The starting design is a 63-residue helical minibinder set against a nucleotidyltransferase from Verrucomicrobiota. All structures and binding effects here are predicted by computation, not measured at the bench.

Target sequence: MKNKHTILQIIRGIEPEIRDFGVANLWMFGSAARDETIIHDVDFLVEFVDRPSFMAFMNLKFFLEEKIGMPVDLFTKQSCPDRFMRRIKSDLLHVA

Starting design: RLELTERHIAALQQVIRKRRKLAGDEPRPVPTPDQIRRLSDDDLARLLGDPGPAVLEEIRRRQ

Modelled complex:
């Protein structure tokens, strides 16, 4: 089980690869961003430069899981209605 | 058409569940694996984006 600091270090080390997936911005939110004692999965909000295919989205999710070693939940910025954004806004941490 | 694995299907189902939960929507069954396998690549991408009620209803009707 990894903490917030370790997860952020991993993301910094793979930032060029993340950009190669066509990512413009990446935010962490939820229990990992709040640095909770127990983190079961890592939640990310992603903004792509261009709209991704389904496979491109899933390949990014699996890549992050492989590098972090924890389950990843990935959400596109376009898929998030205002209600969703309001609930996560206070947690958002820009990580790439 | 690209190959869908069990891992892809489970991941899509989880995205739908968590998005509904965070949006405060009523829980509803997610599409089954067979329904997902019948979707075009475009429909899969629409489900990942912001699939308003009309998109979800259209996909349901085609199942």
């Amino acid at each position: 089980m990894k903490n917030k600091h370790t997860i952020l270090q991993i993301i910094r080390g793979i930032e060029p690869e993340i950009r190669d997936f066509g990512v413009a911005n990446l935010w962490m939110f939820g229990s990992a961003a709040r640095d909770e004692t127990i983190i079961h999965d890592v939640d990310f909000l992603v903004e792509f430069v261009d709209r991704p295919s389904f496979m491109a989205f899933m390949n990014l999710k699996f890549f992050l899981e492989e590098k972090i070693g924890m389950p990843v939940d990935l959400f596109t910025k376009q898929s998030c209605p205002d209600r969703f954004m309001r609930r996560i806004k206070s947690d958002l941490l820009h990580v790439a | 058409r690209l190959e869908l694995t069990e891992r892809h299907i489970a991941a899509l189902q989880q995205v739908i569940r968590k998005r509904r939960k965070l949006a405060g929507d009523e829980p509803r069954p997610v599409p089954t694996p067979d329904q997902i396998r019948r979707l075009s690549d475009d429909d899969l991408a629409r489900l990942l984006g912001d699939p308003g009620p009309a998109v979800l209803e259209e996909i349901r009707r085609r199942q």

Helix 1 of the binder lies along a largely hydrophobic surface. Its H8 and A11 meet target M58 and F62, while its L22 rests on target F29 and F84. From helix 3, binder L44 and L48 reach target F54. Salt bridges join binder R7 to target E65, binder K18 to target D41 and D73, and binder D25 to target R83.

## Step 1: L22→E, A23→L, R46→W

With L22→E, A23→L and R46→W, the binder is predicted to bind far less strongly. Beforehand, L22 lies against target F29 and F84, neighbouring A23 makes a backbone hydrogen bond with target R83, and R46 in helix 3 only grazes target R51. The variant cannot be placed reliably. Putting a charge against aromatic rings is a plausible cost, but no edit is isolated. The start remains the working design.

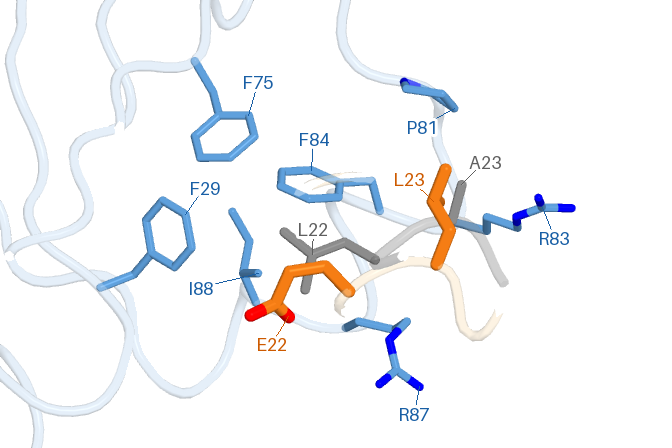
L22→E and A23→L near target F29, R83, F84 and R87, with old side chains gray, new ones orange and target residues blue. These views use one predicted model apiece and draw its polar contacts as dashes; the text goes by what most predictions agree on, which may be fewer bonds.

## Step 2: L48→F

Benchmarked against the working design, L48→F ranks far lower for predicted binding. The helix 3 leucine sits against target F54 and F57, and with phenylalanine no dependable binding arrangement emerges. Both side chains are hydrophobic, so the ring's size or shape is the likelier problem. Leucine stays.

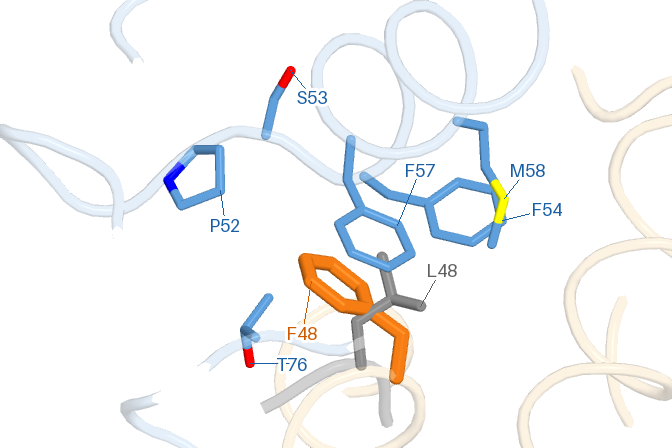
L48→F beside target F54, F57 and M58.

## Step 3: H8→V

Judged against the working design, H8→V confers diminished binding in the model. In helix 1, histidine touches target F54, M55, M58 and F62. Valine keeps all but M58, and binder A11 loses that methionine too. The shorter side chain probably covers this patch less fully than the ring does. The edit is dropped.

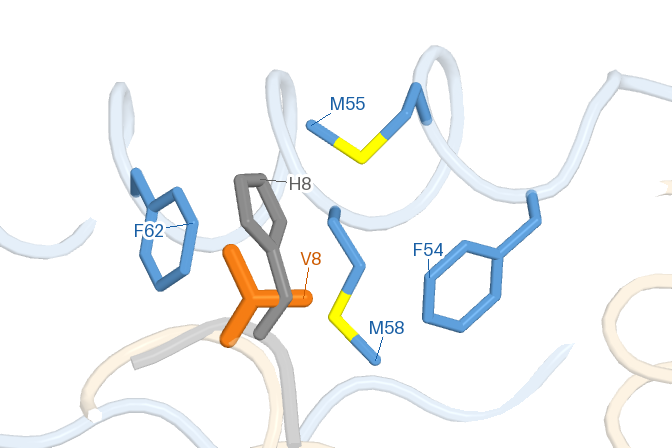
H8→V among target F54, M55, M58 and F62.

## Step 4: R7→V, L12→E, D25→F

If the binder takes R7→V, L12→E and D25→F, it is expected to bind much less strongly. R7 in helix 1 and D25 in the following loop supply salt bridges to target E65 and R83, which their replacements cannot form. L12→E puts a charge where leucine meets target F54. Any of these could contribute, and the variant's placement is too uncertain to say more. None is kept.

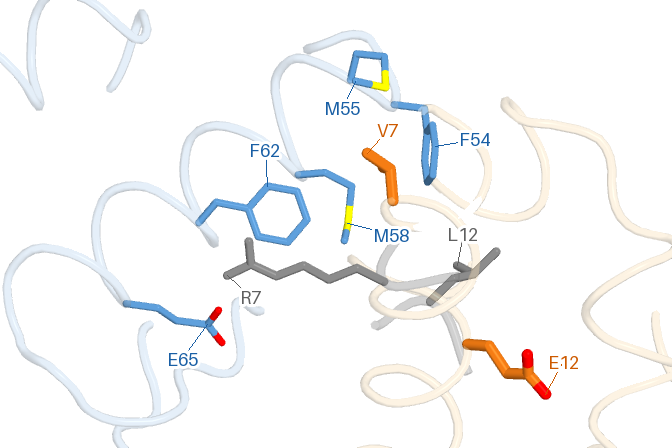
R7→V and L12→E near target F54, F62 and E65.

## Step 5: L12→F, R19→A, A45→M

The variant with L12→F, R19→A and A45→M ranks higher for predicted binding and becomes the working design. In helix 1, F12 still touches target F54 and A19 still touches target F75. In helix 3, where alanine hardly reaches the target, methionine spreads across target P52, S53, F54 and F57.

Binder D41 also gains a hydrogen bond to the backbone of target F54, and binder V15 meets target F75, though binder H8 leaves F54. Fuller hydrophobic packing may explain the gain, but the credit belongs to the edits as a group.

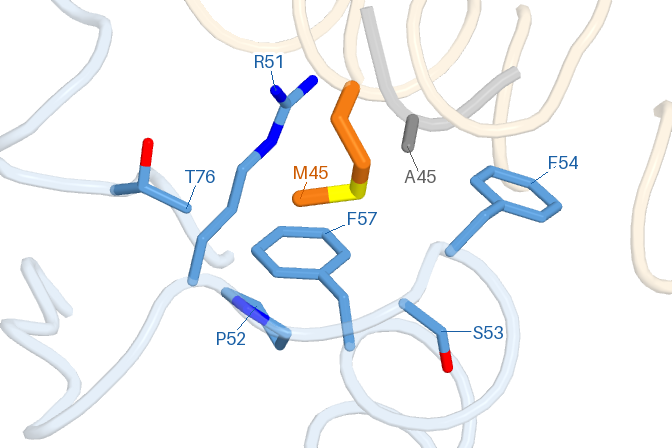
A45→M beside target P52, S53, F54 and F57.

## Step 6: D42→E

D42→E confers essentially no change in computed binding. The helix 3 aspartate holds target R51 through a salt bridge and a backbone hydrogen bond, whereas the longer glutamate finds no lasting partner. That pairing apparently adds little, perhaps because water competes for it. The working design keeps D42.

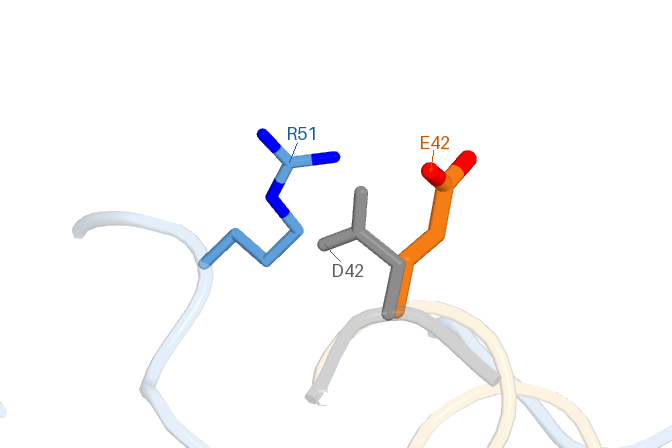
D42→E next to target R51.

## Step 7: V15→H

Edited by V15→H, the binder is predicted to bind far more strongly. Valine, midway along helix 1, simply rests against target F75. Histidine preserves that contact and adds a hydrogen bond to the backbone of target L74. Its ring seems to suit a spot where an aromatic side chain adjoins an available polar backbone group. H15 joins the working design.

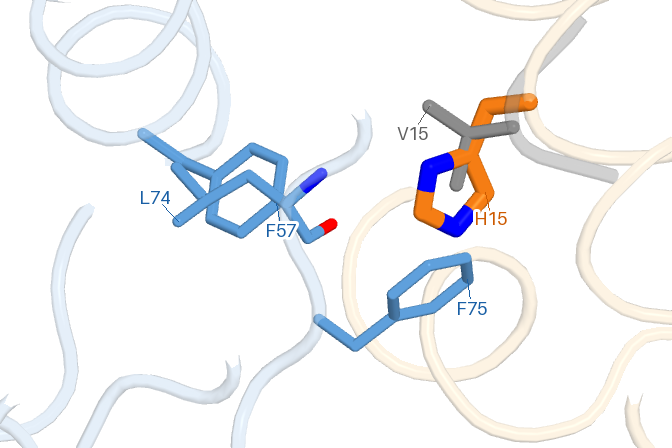
V15→H with target F57, L74 and F75.

## Step 8: H8→D, Q14→H, G49→E

Against the working design, the combination of H8→D, Q14→H and G49→E ranks lower for modelled binding. Positions that were scarcely involved gain partners: H14 in helix 1 hydrogen-bonds to target D73, and E49 in helix 3 pairs with target R51. However, D8 retains only target M55, giving up M58 and F62. The new polar contacts may not repay the cost of a short, charged side chain on that hydrophobic patch. The set is discarded.

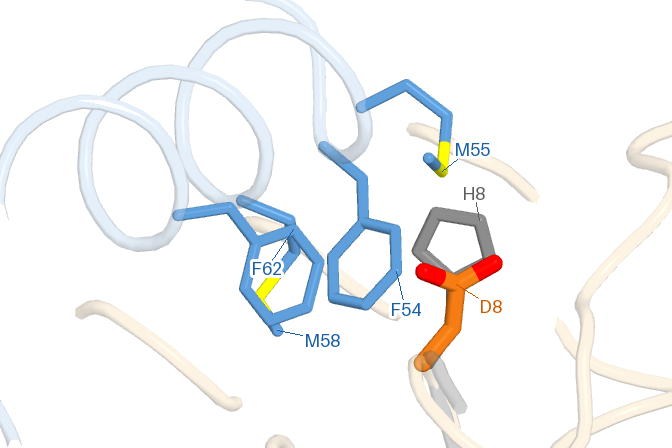
H8→D facing target M55, M58 and F62.

## Step 9: T5→S, A19→R, D25→E

Together, T5→S, A19→R and D25→E confer greatly diminished predicted binding. Loop position 5 has no settled contact either way. The restored R19 reaches target F84 as well as F75, but binder K18 slips off F75 and binder A23 off F84. E25 loses the salt bridge to target R83 despite keeping its charge. Crowding by arginine and a mispositioned acid are both possible causes. The working design stands.

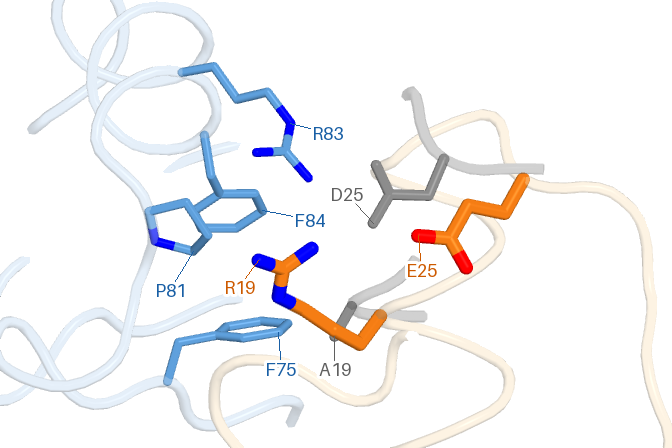
A19→R and D25→E near target F75, R83 and F84.

## Step 10: A23→R

With A23→R alone, the binder is expected to bind far less strongly. Alanine, at the end of helix 1, tucks against target F84. Arginine instead brings its positive charge close to target R83, while binder K18 and A19 lose target F75. Repulsion and added bulk probably unsettle this end of the helix. Alanine is retained.

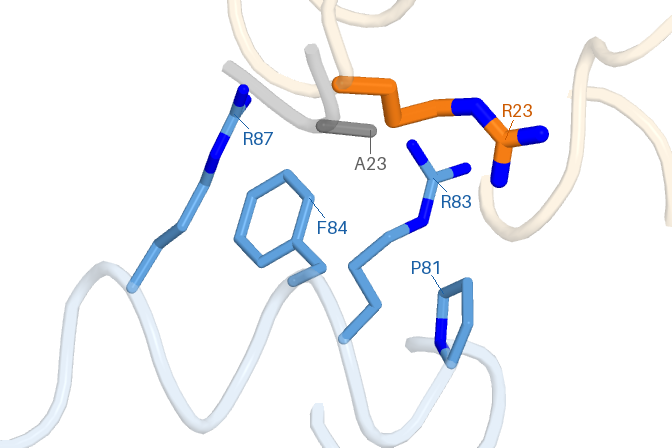
A23→R beside target R83, F84 and R87.

## Step 11: L48→V

Benchmarked against the working design, L48→V ranks about equally for predicted binding. Valine touches target F54 and F57 just as leucine does. Binder L2 and D41 lose their packing on target F54, while binder A23 gains a backbone hydrogen bond with target R87. The site appears to tolerate a smaller aliphatic side chain, but with no gain, L48 stays.

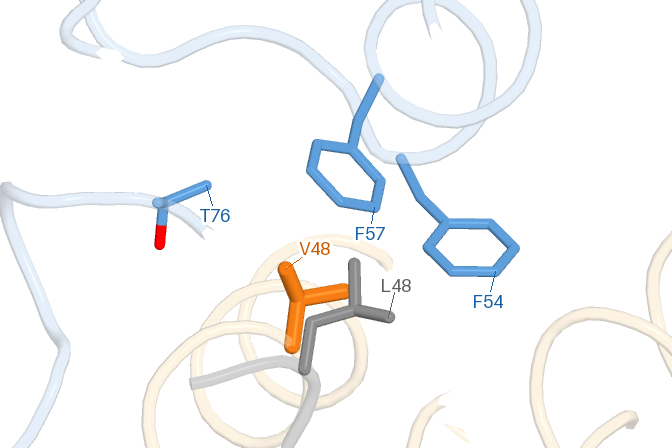
L48→V with target F54, F57 and T76.

## Step 12: H8→D, G49→E, V55→A

In the model, H8→D, G49→E and V55→A confer sharply diminished binding. D8 again keeps target M55 and loses M58 and F62. E49 engages target R51 and S79, while binder position 55, in helix 4, has no stable target contact before or after. The reduced coverage at position 8 echoes steps 3 and 8, though the contacts do not explain why this drop is larger. Nothing carries forward.

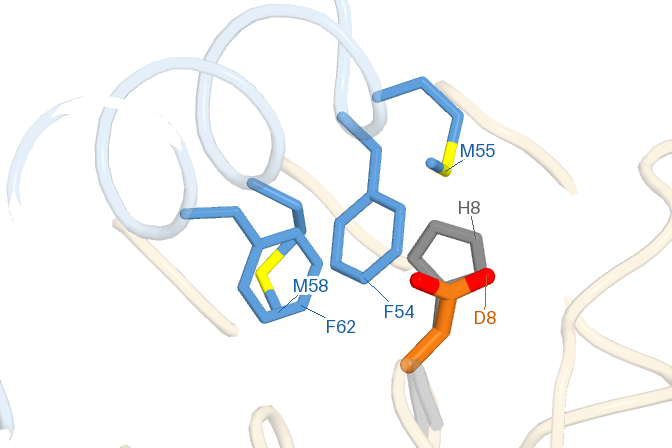
H8→D among target F54, M55, M58 and F62.

## Step 13: A23→R, D41→G, V55→A

If edited by A23→R, D41→G and V55→A, the binder is predicted to bind much less strongly. R23 again trades packing on target F84 for a place near the like-charged R83. In helix 3, G41 gives up aspartate's contact with target S53 and its hydrogen bond to the F54 backbone. Binder A55 has no consistent partner. Since A23→R causes a large loss alone, the cost of the other edits is unclear. All are dropped.

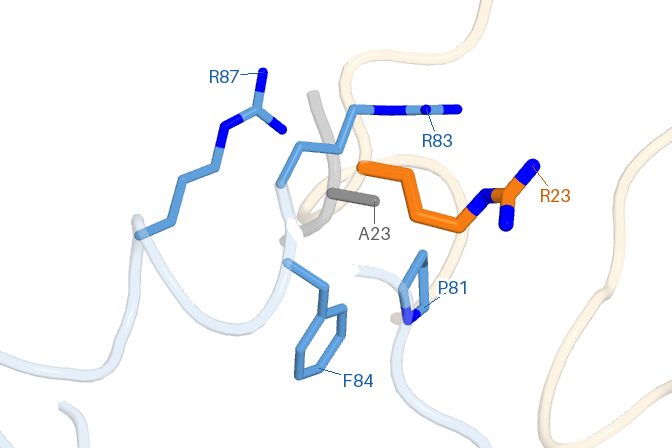
A23→R near target P81, R83 and F84.

## Step 14: L48→Y

The L48→Y variant ranks below the working design for computed binding. Tyrosine keeps target F54 and F57 and adds a hydrogen bond to target D73, which binder H15 now also engages. Meanwhile, binder K18 loses its salt bridge to D73, and binder A11 leaves target F62. Accommodating the ring may disturb more than the new bonds repay. The edit is not kept.

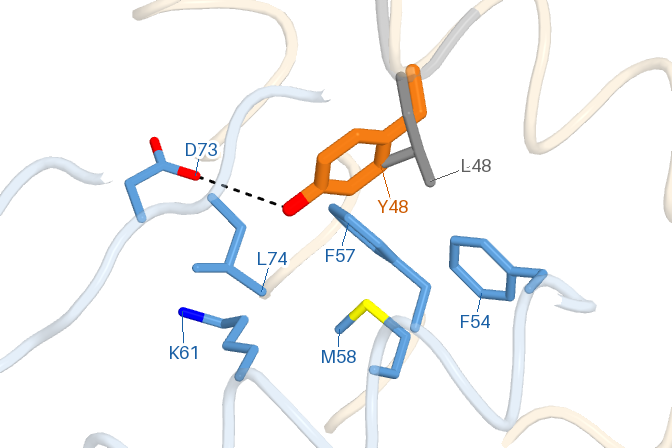
L48→Y with target F54, F57 and D73.

## Step 15: D25→N, D41→N, L44→T

Judged against the working design, D25→N, D41→N and L44→T confer far weaker predicted binding. Neutral N25 loses the salt bridge to target R83. In helix 3, N41 keeps the hydrogen bond to the backbone of target F54 but stops packing against that residue, and T44 offers F54 a smaller, more polar surface. Lost charge pairing and thinner hydrophobic cover could both matter. The edits are set aside.

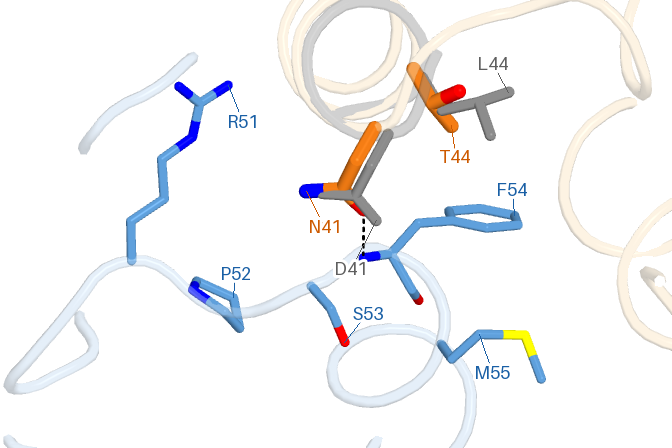
D41→N and L44→T beside target S53 and F54.

## Step 16: F12→L, M45→A, G49→A

With F12→L, M45→A and G49→A, binding is expected to be far weaker. L12 still meets target F54, and position 49 stays at the fringe of the interface. A45 gives up most of methionine's reach over target R51 through F54 and F57, and binder D41 loses its hydrogen bond to the target backbone. This reverses much of what appears in step 5 and suggests a role for M45, without isolating it. The working design is unchanged.

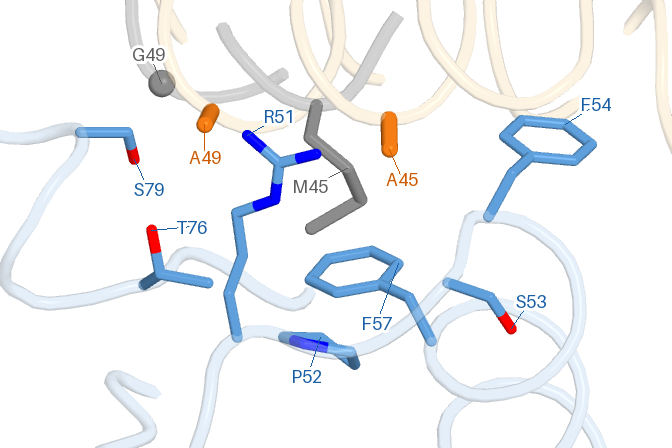
M45→A and G49→A near target P52, F54, F57 and S79.

## Step 17: L48→F

Benchmarked against the current working design, L48→F ranks far lower for predicted binding. Unlike in step 2, the variant can be placed: the ring touches target F54 and F57 and extends to M58. However, binder D41 loses its packing on target F54, and binder M45 leaves target P52. The bulky ring plausibly shifts helix 3 from its seat, consistent with the loss for tyrosine and the tolerance of valine. Leucine stays.

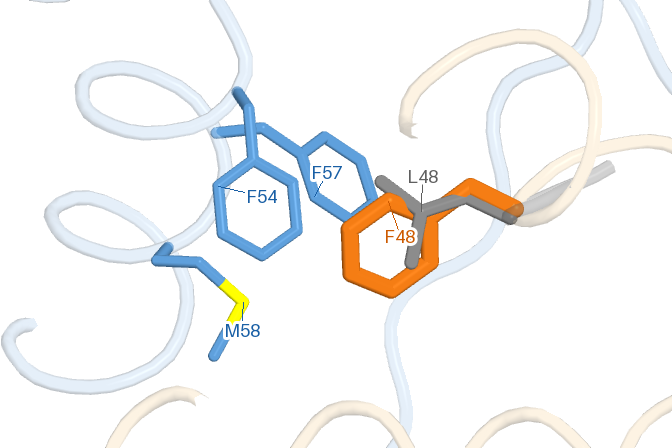
L48→F against target F54, F57 and M58.

## The resulting design

The best design overall is the one from step 7, carrying L12→F, V15→H, R19→A and A45→M. It ranks far above the start for predicted binding, and its interface is modelled with confidence.

Final design: RLELTERHIAAFQQHIRKARKLAGDEPRPVPTPDQIRRLSDDDLMRLLGDPGPAVLEEIRRRQ

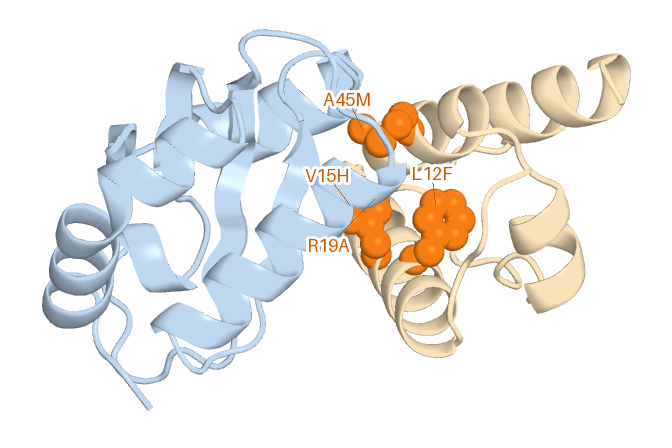
The final complex, with the target pale blue, the binder pale orange and side chains that differ from the start as orange spheres.

## What this target wants

The predictions favor broad hydrophobic cover of target F54 and F57. Binder F12, L44, M45 and L48 supply it, with binder D41 hydrogen-bonding to the adjacent target backbone. Position 48 does best with an aliphatic side chain, leucine or valine. Support for F12, A19 and M45 comes only from grouped edits.

Along helix 1, the clearest predicted gain is histidine at 15, which combines packing on target F75 with a hydrogen bond to the L74 backbone. Histidine is also preferred at 8, spanning target M55, M58 and F62. Near target F75 and F84, the favored arrangement is L22 flanked by small residues at 19 and 23. Binder K18 pairs with target D41, D43 and D73, and binder D25 with target R83, although K18 is never edited and D25 never alone.

The predictions argue against aromatic rings at 48, arginine at 23 and valine at 8. Less directly, they disfavor acids at 8, 12 or 22 and replacing the aspartate at 25. An added hydrogen bond or salt bridge looks most useful when the packing around it survives.